The target is translation initiation factor IF-3 from Lactobacillales, a protein that helps bacterial ribosomes begin protein synthesis. The site lies across several strands, their neighboring loops and a small part of a helix, and the binder is an antibody Fv.

Target sequence, possibly a single domain: MFSRKNNEGVKTIAKKDLFINNEIRVREVRLIGLDGEQLGIKPLAQAQAIADDANVDLVLIQPQATPPVARIMDYGKFKFEYQKKQKNNVRSKALLPLKKSV

Starting Fv: VH: QVQLVQSGAEVKKPGASVKVSCKASGYTFTDYGINWMRQAPGQGLEWMGTISGYSGETKYADKFQGRVTFTLDTSISTAYMELSRLRSDDTAVYYCARFIKGGTALGYWGQGTLVTVSS VL: DVVMTQSPLSLPVTLGQPASISCRSSQSLLDLIGESQLHWYLQKPGQSPQLLIYKASNRASGVPDRFSGSGSGTDFTLKISRVEAEDVGVYYCMQSVEGPSTFGQGTKLEIK

Modelled complex:
């Protein structure tokens, strides 16, 4: 069980956990592919099947959009690269907002 | 190549309804939603809502809920906006627009349809 | 609803001079992968809006490089390095991170 702290410390390295795969609870998504191509508006199950066929993840990136926007991407790679950018940005004092609840 | 062509200008009396068409070409119609905006004379742009090209699901801005209806005819790649119980302050240019590829910016706009409501 | 505030609302500019337009949002426009869903449009007299800049800093196809966008989160700027006569019109910012999508009030650029 992780702490529910909101990164109120002096300098924080925020982990960014997005809703992925079976954590997603919308009826349909606007689906963006690996290379940024528009794959269309899909029912959630069909969007997940496309991600599964490509052996990557379905990741919700704009949950409040109409319809919500999801992207097909390697989530593990995204988290690694995101954390790497955060270490570089600490020198510029960038703030990042959110921890995913799981 | 992507085009949205709207129906012509309309003059209506208060209390009437208007139905504006938006015919799409140059892309797979069901892959994109159609967004509707309006612009009153001398005023800014106002989002009215959207309709999914795939499911036909609609979302309306609260201001228009109960007066506006979006529909599709996928056989002719056309979206429709119907606004009922017209008032003089519904006088505006109405636009349809589609998202860009790979994003949520509105990259393709119809030419606009002037709806004038006067007694 | 996300409120989008532009300044100035009226911008008279001398040909060949720079112009700058500010857009501020009432809440962050960052999506969950860190991209700002802020877009700029130009509506020339008698025309439909046309996309200039998407996701804060990306020029749309065919837009001259004298147009640039910057900013992240809640504060955004559109710059025109050298204003030309064809740049006359009303500039709008728009957010697409949260429904309903909302526009700024517009900035009318005129040649003085």

Binder residues are marked HC (heavy chain) or LC (light chain) and numbered sequentially along each chain; unmarked residues belong to the target. Initially, the heavy chain faces R27, E28, R30 and the stretch from Q38 to P43, while the light chain covers I61 to Q64. However plausible they look, all structures and binding effects here are computed, not measured.

## Step 1: HC 101 and LC 32

With HC K101->Y and LC L32->V, predicted binding is weaker. The original lysine rests against Q38, and the leucine against L18, I61 and P63. The variant cannot be placed reliably on the target, so the cause is unclear. The starting Fv remains the working design.

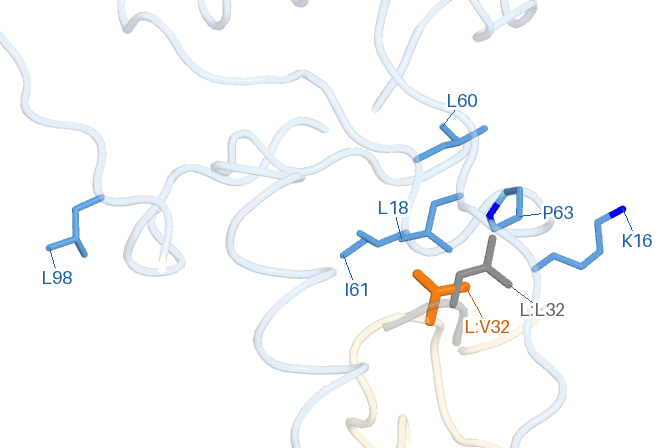
LC L32->V near L18, I61 and P63, with the old side chain gray, the new one orange and target residues blue. These views use one predicted model apiece and draw its polar contacts as dashes; the text goes by what most predictions agree on, which may be fewer bonds.

## Step 2: HC 101 and 104

HC K101->H with HC T104->A leaves expected affinity about the same. Histidine takes over the packing against Q38, and alanine gives up only glancing contacts with R30, Q62 and V69. Neither edit is kept.

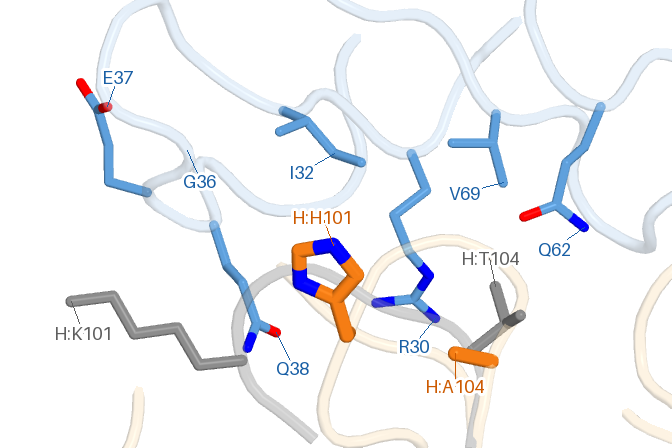
HC K101->H and HC T104->A near R30, Q38 and Q62.

## Step 3: HC 102 and LC 101

HC G102->Y and LC S101->Y are expected to enhance affinity greatly. The glycine only brushed the target, and the serine had no steady partner. Now HC Y102 lies against E37, and LC Y101 hydrogen-bonds to the T66 backbone. HC K101 also trades its Q38 packing for a salt bridge with E37 and a backbone hydrogen bond with Q38, while LC I33 gains M73.

The longer side chains plausibly span gaps to the target's loops, though their contributions cannot be separated. Both enter the working design.

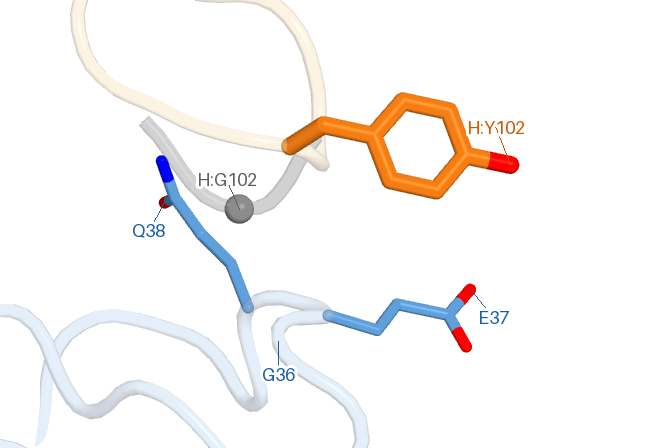
HC G102->Y beside G36, E37 and Q38.

## Step 4: HC 53 and LC 32

HC G53->I with LC L32->N is computed to be strongly unfavorable, and the pair is dropped. No dependable pose emerges. Isoleucine may crowd the spot where glycine grazes I41, and asparagine may pay to bury its polar amide near L18, I61 and P63.

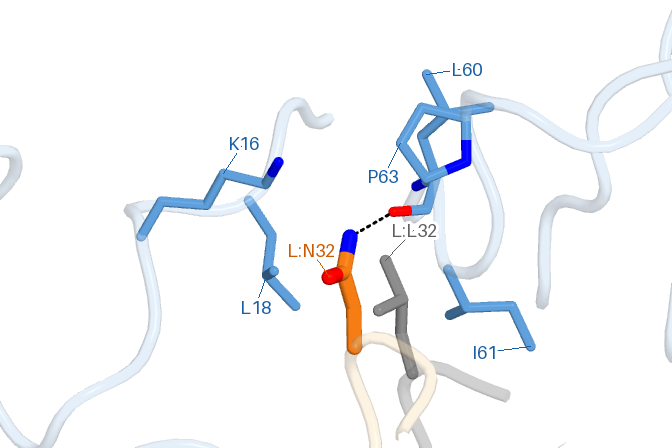
LC L32->N near L18, I61 and P63.

## Step 5: HC 32 and 55

After HC Y32->R and HC S55->Y, predicted binding is much weaker. Arginine replaces a marginal contact with a hydrogen bond to the Q38 backbone. However, the serine's hydrogen bond to E28 disappears, the new tyrosine hardly reaches P43, and HC Y54 leaves I41. A ring may fit poorly where a small hydroxyl serves the carboxylate. The working design stands.

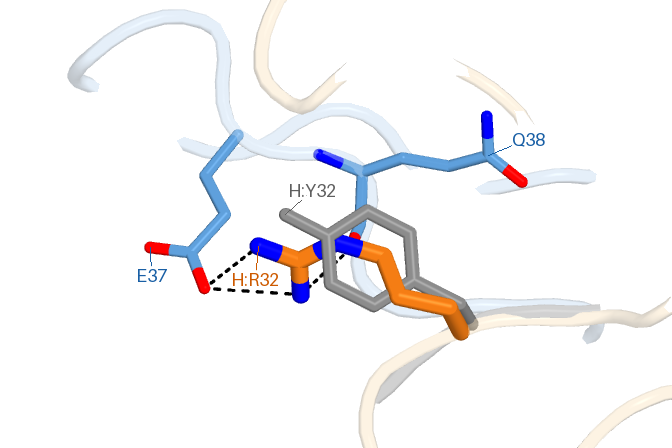
HC Y32->R near E37 and Q38, with the old binder overlaid on the new pose.

## Step 6: HC 32 and 54

HC Y32->T and HC Y54->R are expected to reduce affinity sharply and are set aside. The first tyrosine touches the target only lightly, but HC Y54 covers I41 and P43. That nonpolar patch may suit a charged group poorly, although the new arrangement is uncertain.

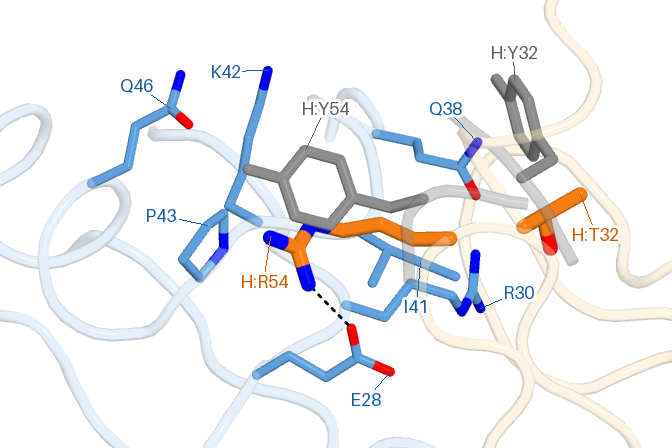
HC Y32->T and HC Y54->R near Q38, I41 and P43.

## Step 7: LC 33 and 99

Combining LC I33->M with LC G99->R makes predicted binding far weaker. The isoleucine sits against I61, M73 and F78, while the glycine pairs backbone to backbone with Q64. Altered hydrophobic fit or crowding of that close approach could be responsible, but there is no trustworthy pose to check. Both edits are discarded.

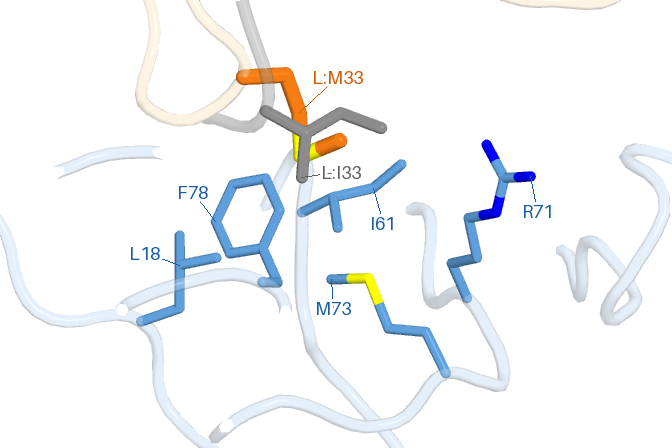
LC I33->M beside I61, M73 and F78.

## Step 8: HC 53 and 103

HC G53->V and HC G103->H are computed to be highly unfavorable. Valine loses the faint I41 contact, and the backbone hydrogen bond of HC 103 moves from Q38 to R30. Salt bridges form with K42 and R27, but packing is lost at E37, G40 and I41. Adding side chains at these glycines may displace the loops, and neither edit is retained.

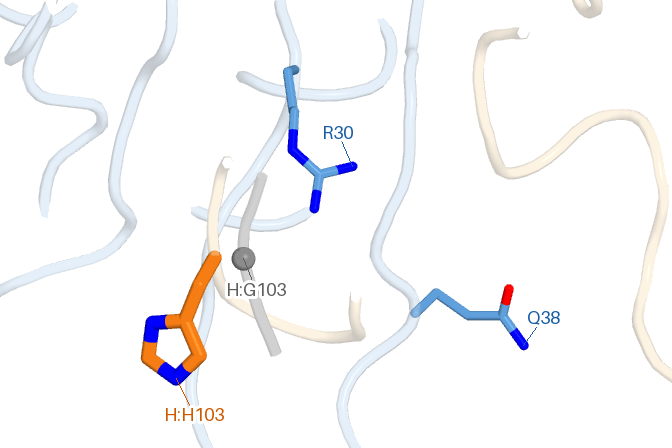
HC G103->H near R30 and Q38.

## Step 9: HC 102 and LC 32

HC Y102->L with LC L32->I is expected to reduce affinity. The new leucine spreads over G36, E37 and Q38, but HC K101 loses its E37 salt bridge and Q38 backbone bond. LC I32 keeps I61 while exchanging L18 and P63 for F19. The added packing apparently fails to repay these losses, so the working design is unchanged.

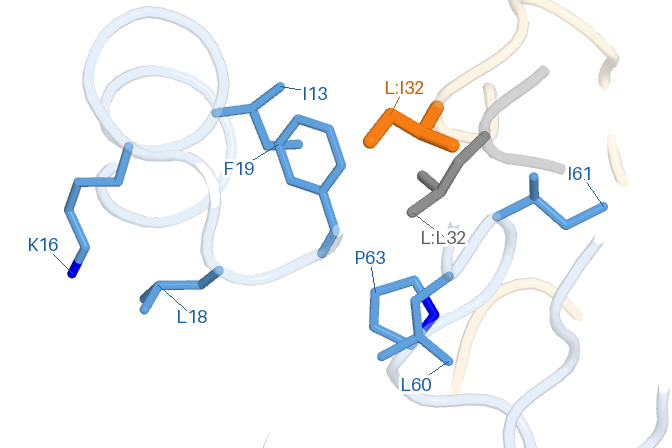
LC L32->I near L18, F19, I61 and P63.

## Step 10: HC 101 and 104

Predicted binding is weaker with HC K101->T and HC T104->P. Proline packs more closely on R30 than its predecessor. HC T101 preserves the Q38 backbone bond but loses the packing and salt bridge with E37, a plausible cost of a short, neutral side chain. The pair is not adopted.

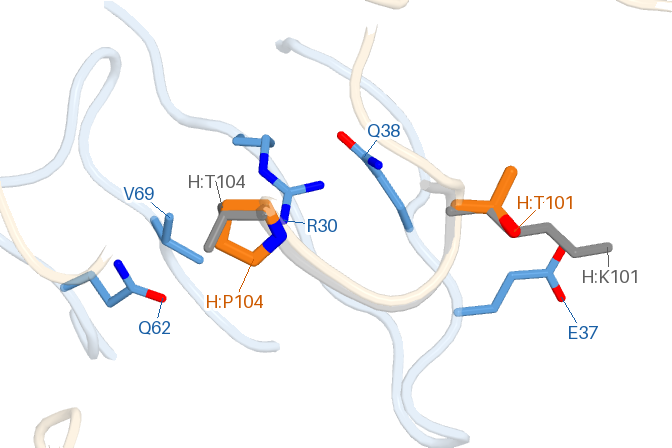
HC K101->T and HC T104->P near R30, E37 and Q38.

## Step 11: LC 32 and 96

With LC L32->G and LC S96->D, predicted binding is stronger. Glycine gives up the leucine's packing and a backbone hydrogen bond to K16, yet keeps the backbone pairing with I61. Aspartate, like serine, bonds to Q62 through its backbone. These contacts do not explain the gain, but they suggest that the leucine side chain is dispensable in this combination. Both edits join the working design.

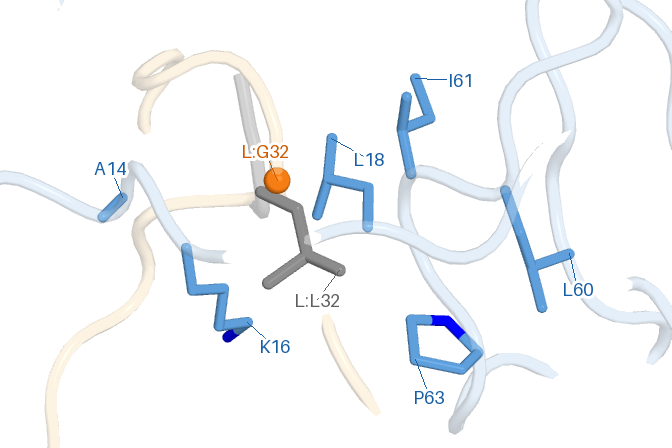
LC L32->G near K16, L18, I61 and P63.

## Step 12: HC 52 and LC 30

A large drop in affinity is expected from HC S52->R with LC L30->F. The serine hydrogen-bonds to E28, whereas the leucine has no lasting target contact. Arginine complements E28 in charge but may be too long, or phenylalanine may disturb its own loop. The pose is too uncertain to tell, and neither is kept.

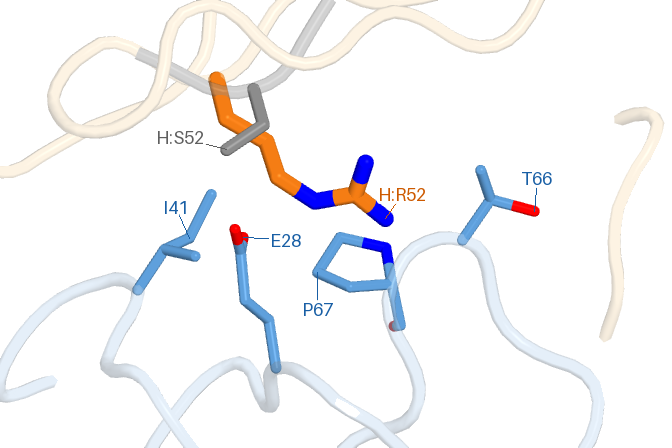
HC S52->R near E28, I41 and T66.

## Step 13: HC 99 and 100

HC F99->D and HC I100->G are computed to be favorable. Aspartate retains the phenylalanine's contact with R30 and adds Q38, while glycine keeps the backbone bond to Q38. The backbones of HC G103 and HC T104 now bond to R30, the former leaving Q38. HC Y32 replaces HC D31 against G40, and HC Y102 comes off E37.

An acidic group near R30 and a more flexible loop may together help the backbone settle around the arginine. The pair is carried forward.

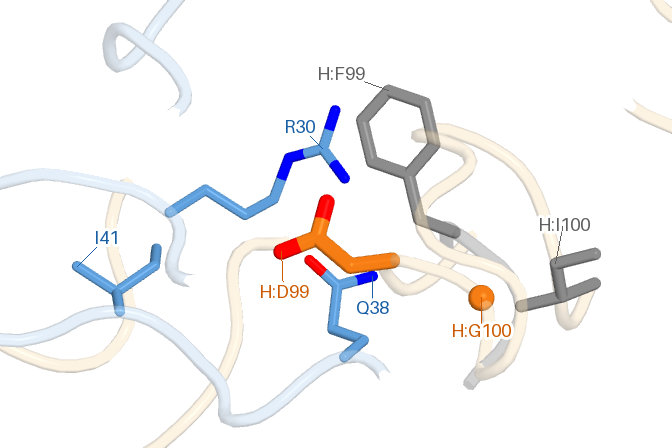
HC F99->D and HC I100->G near R30, Q38 and I41.

## Step 14: LC 34 and 101

LC G34->A with LC Y101->R weakens predicted binding. Alanine adds just a light touch on Y82. Arginine loses the tyrosine's bond to the T66 backbone and brings positive charge close to R30, which probably outweighs a new salt bridge between HC D99 and R30. Both edits are dropped.

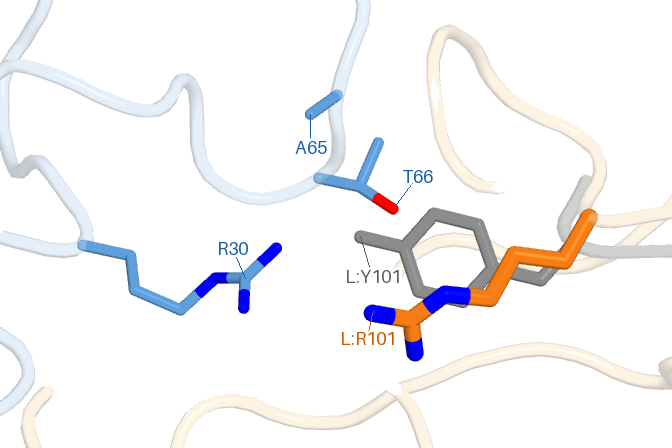
LC Y101->R near R30, A65 and T66.

## Step 15: HC 102 and LC 98

HC Y102->R and LC E98->Q are computed to be roughly neutral. The tyrosine by now only skims G36, and arginine instead bonds to the D35 backbone, while HC T104 loses its bond to R30. Glutamine rests on Q64 as glutamate does, suggesting that charge matters little there. The working design stays as it is.

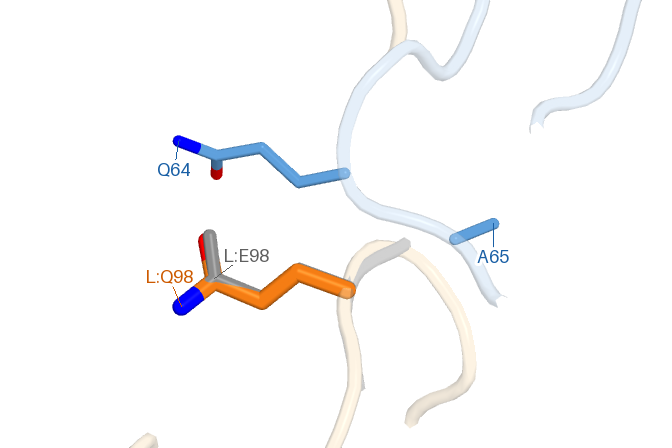
LC E98->Q beside Q64 and A65.

## Step 16: HC 54 and LC 97

Expected affinity hardly changes with HC Y54->I and LC V97->N. Isoleucine loses P43 but holds I41, so a nonpolar side chain may suffice without a ring. Asparagine, like valine, stays at the fringe of Q62, Q64 and A65. Neither edit is taken up.

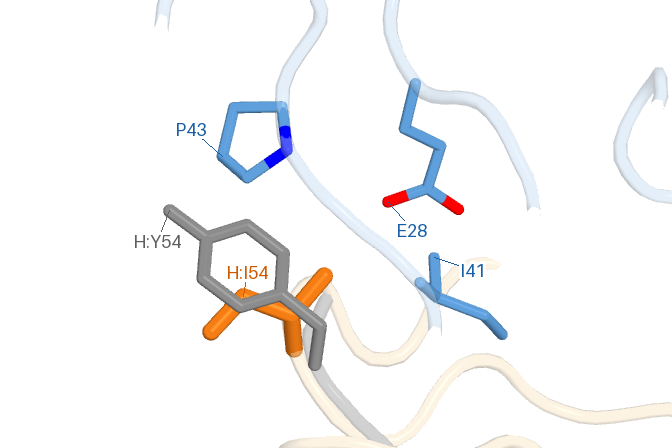
HC Y54->I near E28, I41 and P43.

## Step 17: HC 55 and LC 97

HC S55->H with LC V97->P is expected to reduce affinity severely. Histidine keeps a hydrogen bond to E28 and adds one to R27, proline remains peripheral, and HC D99 gains a salt bridge with R30. Yet HC G103 and HC T104 lose their backbone bonds to R30, and the latter also releases Q38. Added bulk or a stiffened loop may shift the central fit. The pair is rejected.

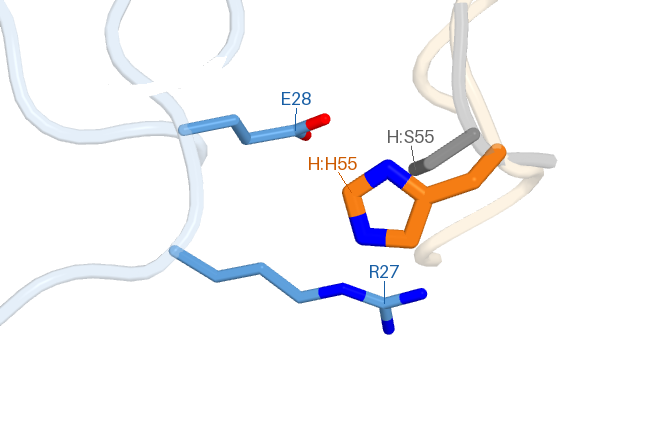
HC S55->H beside R27 and E28.

## Step 18: LC 97 and 101

LC V97->A and LC Y101->F are computed to be unfavorable. Alanine makes the same faint contacts as valine. Phenylalanine lies against T66 but lacks the hydroxyl to bond with its backbone, a likely contributor to the decline. HC T50 also loses T66, HC Y54 loses I41, and HC T104 loses its R30 bond. Neither edit is kept.

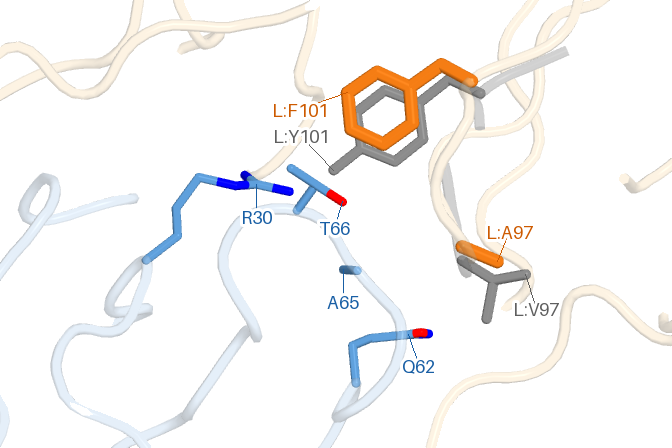
LC V97->A and LC Y101->F near Q62, A65 and T66.

## The resulting design

The best design is the working design from step 13, with much stronger predicted binding than the start. It carries HC F99->D, HC I100->G, HC G102->Y, LC L32->G, LC S96->D and LC S101->Y.

Final Fv: VH: QVQLVQSGAEVKKPGASVKVSCKASGYTFTDYGINWMRQAPGQGLEWMGTISGYSGETKYADKFQGRVTFTLDTSISTAYMELSRLRSDDTAVYYCARDGKYGTALGYWGQGTLVTVSS VL: DVVMTQSPLSLPVTLGQPASISCRSSQSLLDGIGESQLHWYLQKPGQSPQLLIYKASNRASGVPDRFSGSGSGTDFTLKISRVEAEDVGVYYCMQDVEGPYTFGQGTKLEIK

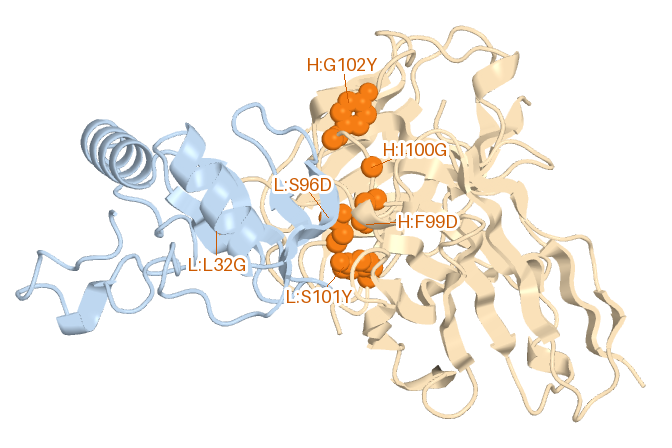
The whole complex, with the target pale blue, the binder pale orange and side chains that differ from the start as orange spheres.

The predictions favor a binder that brings its backbone close to this target: HC D31 to I41, LC G32 to I61, LC D96 to Q62, LC G99 to Q64, and the third heavy-chain loop to R30 and Q38. Because every edit comes paired, preferences at single positions remain inferences.

Near R30, the favored combination is an acidic HC 99 followed by glycine, with lysine retained at HC 101. E28 is best served by small hydroxyl groups at HC 52 and HC 55, and the T66 backbone by tyrosine at LC 101. Nonpolar side chains suit HC 54 against I41 and LC 33 against I61, M73 and F78. HC 102 and LC 98 appear more tolerant in the final setting.

The predictions disfavor bulk at HC 52, HC 53, HC 55, HC 103 and LC 99, and positive charge at HC 54 or LC 101. They also argue against gaining side-chain contacts at the expense of the backbone hydrogen bonds around R30 and Q38.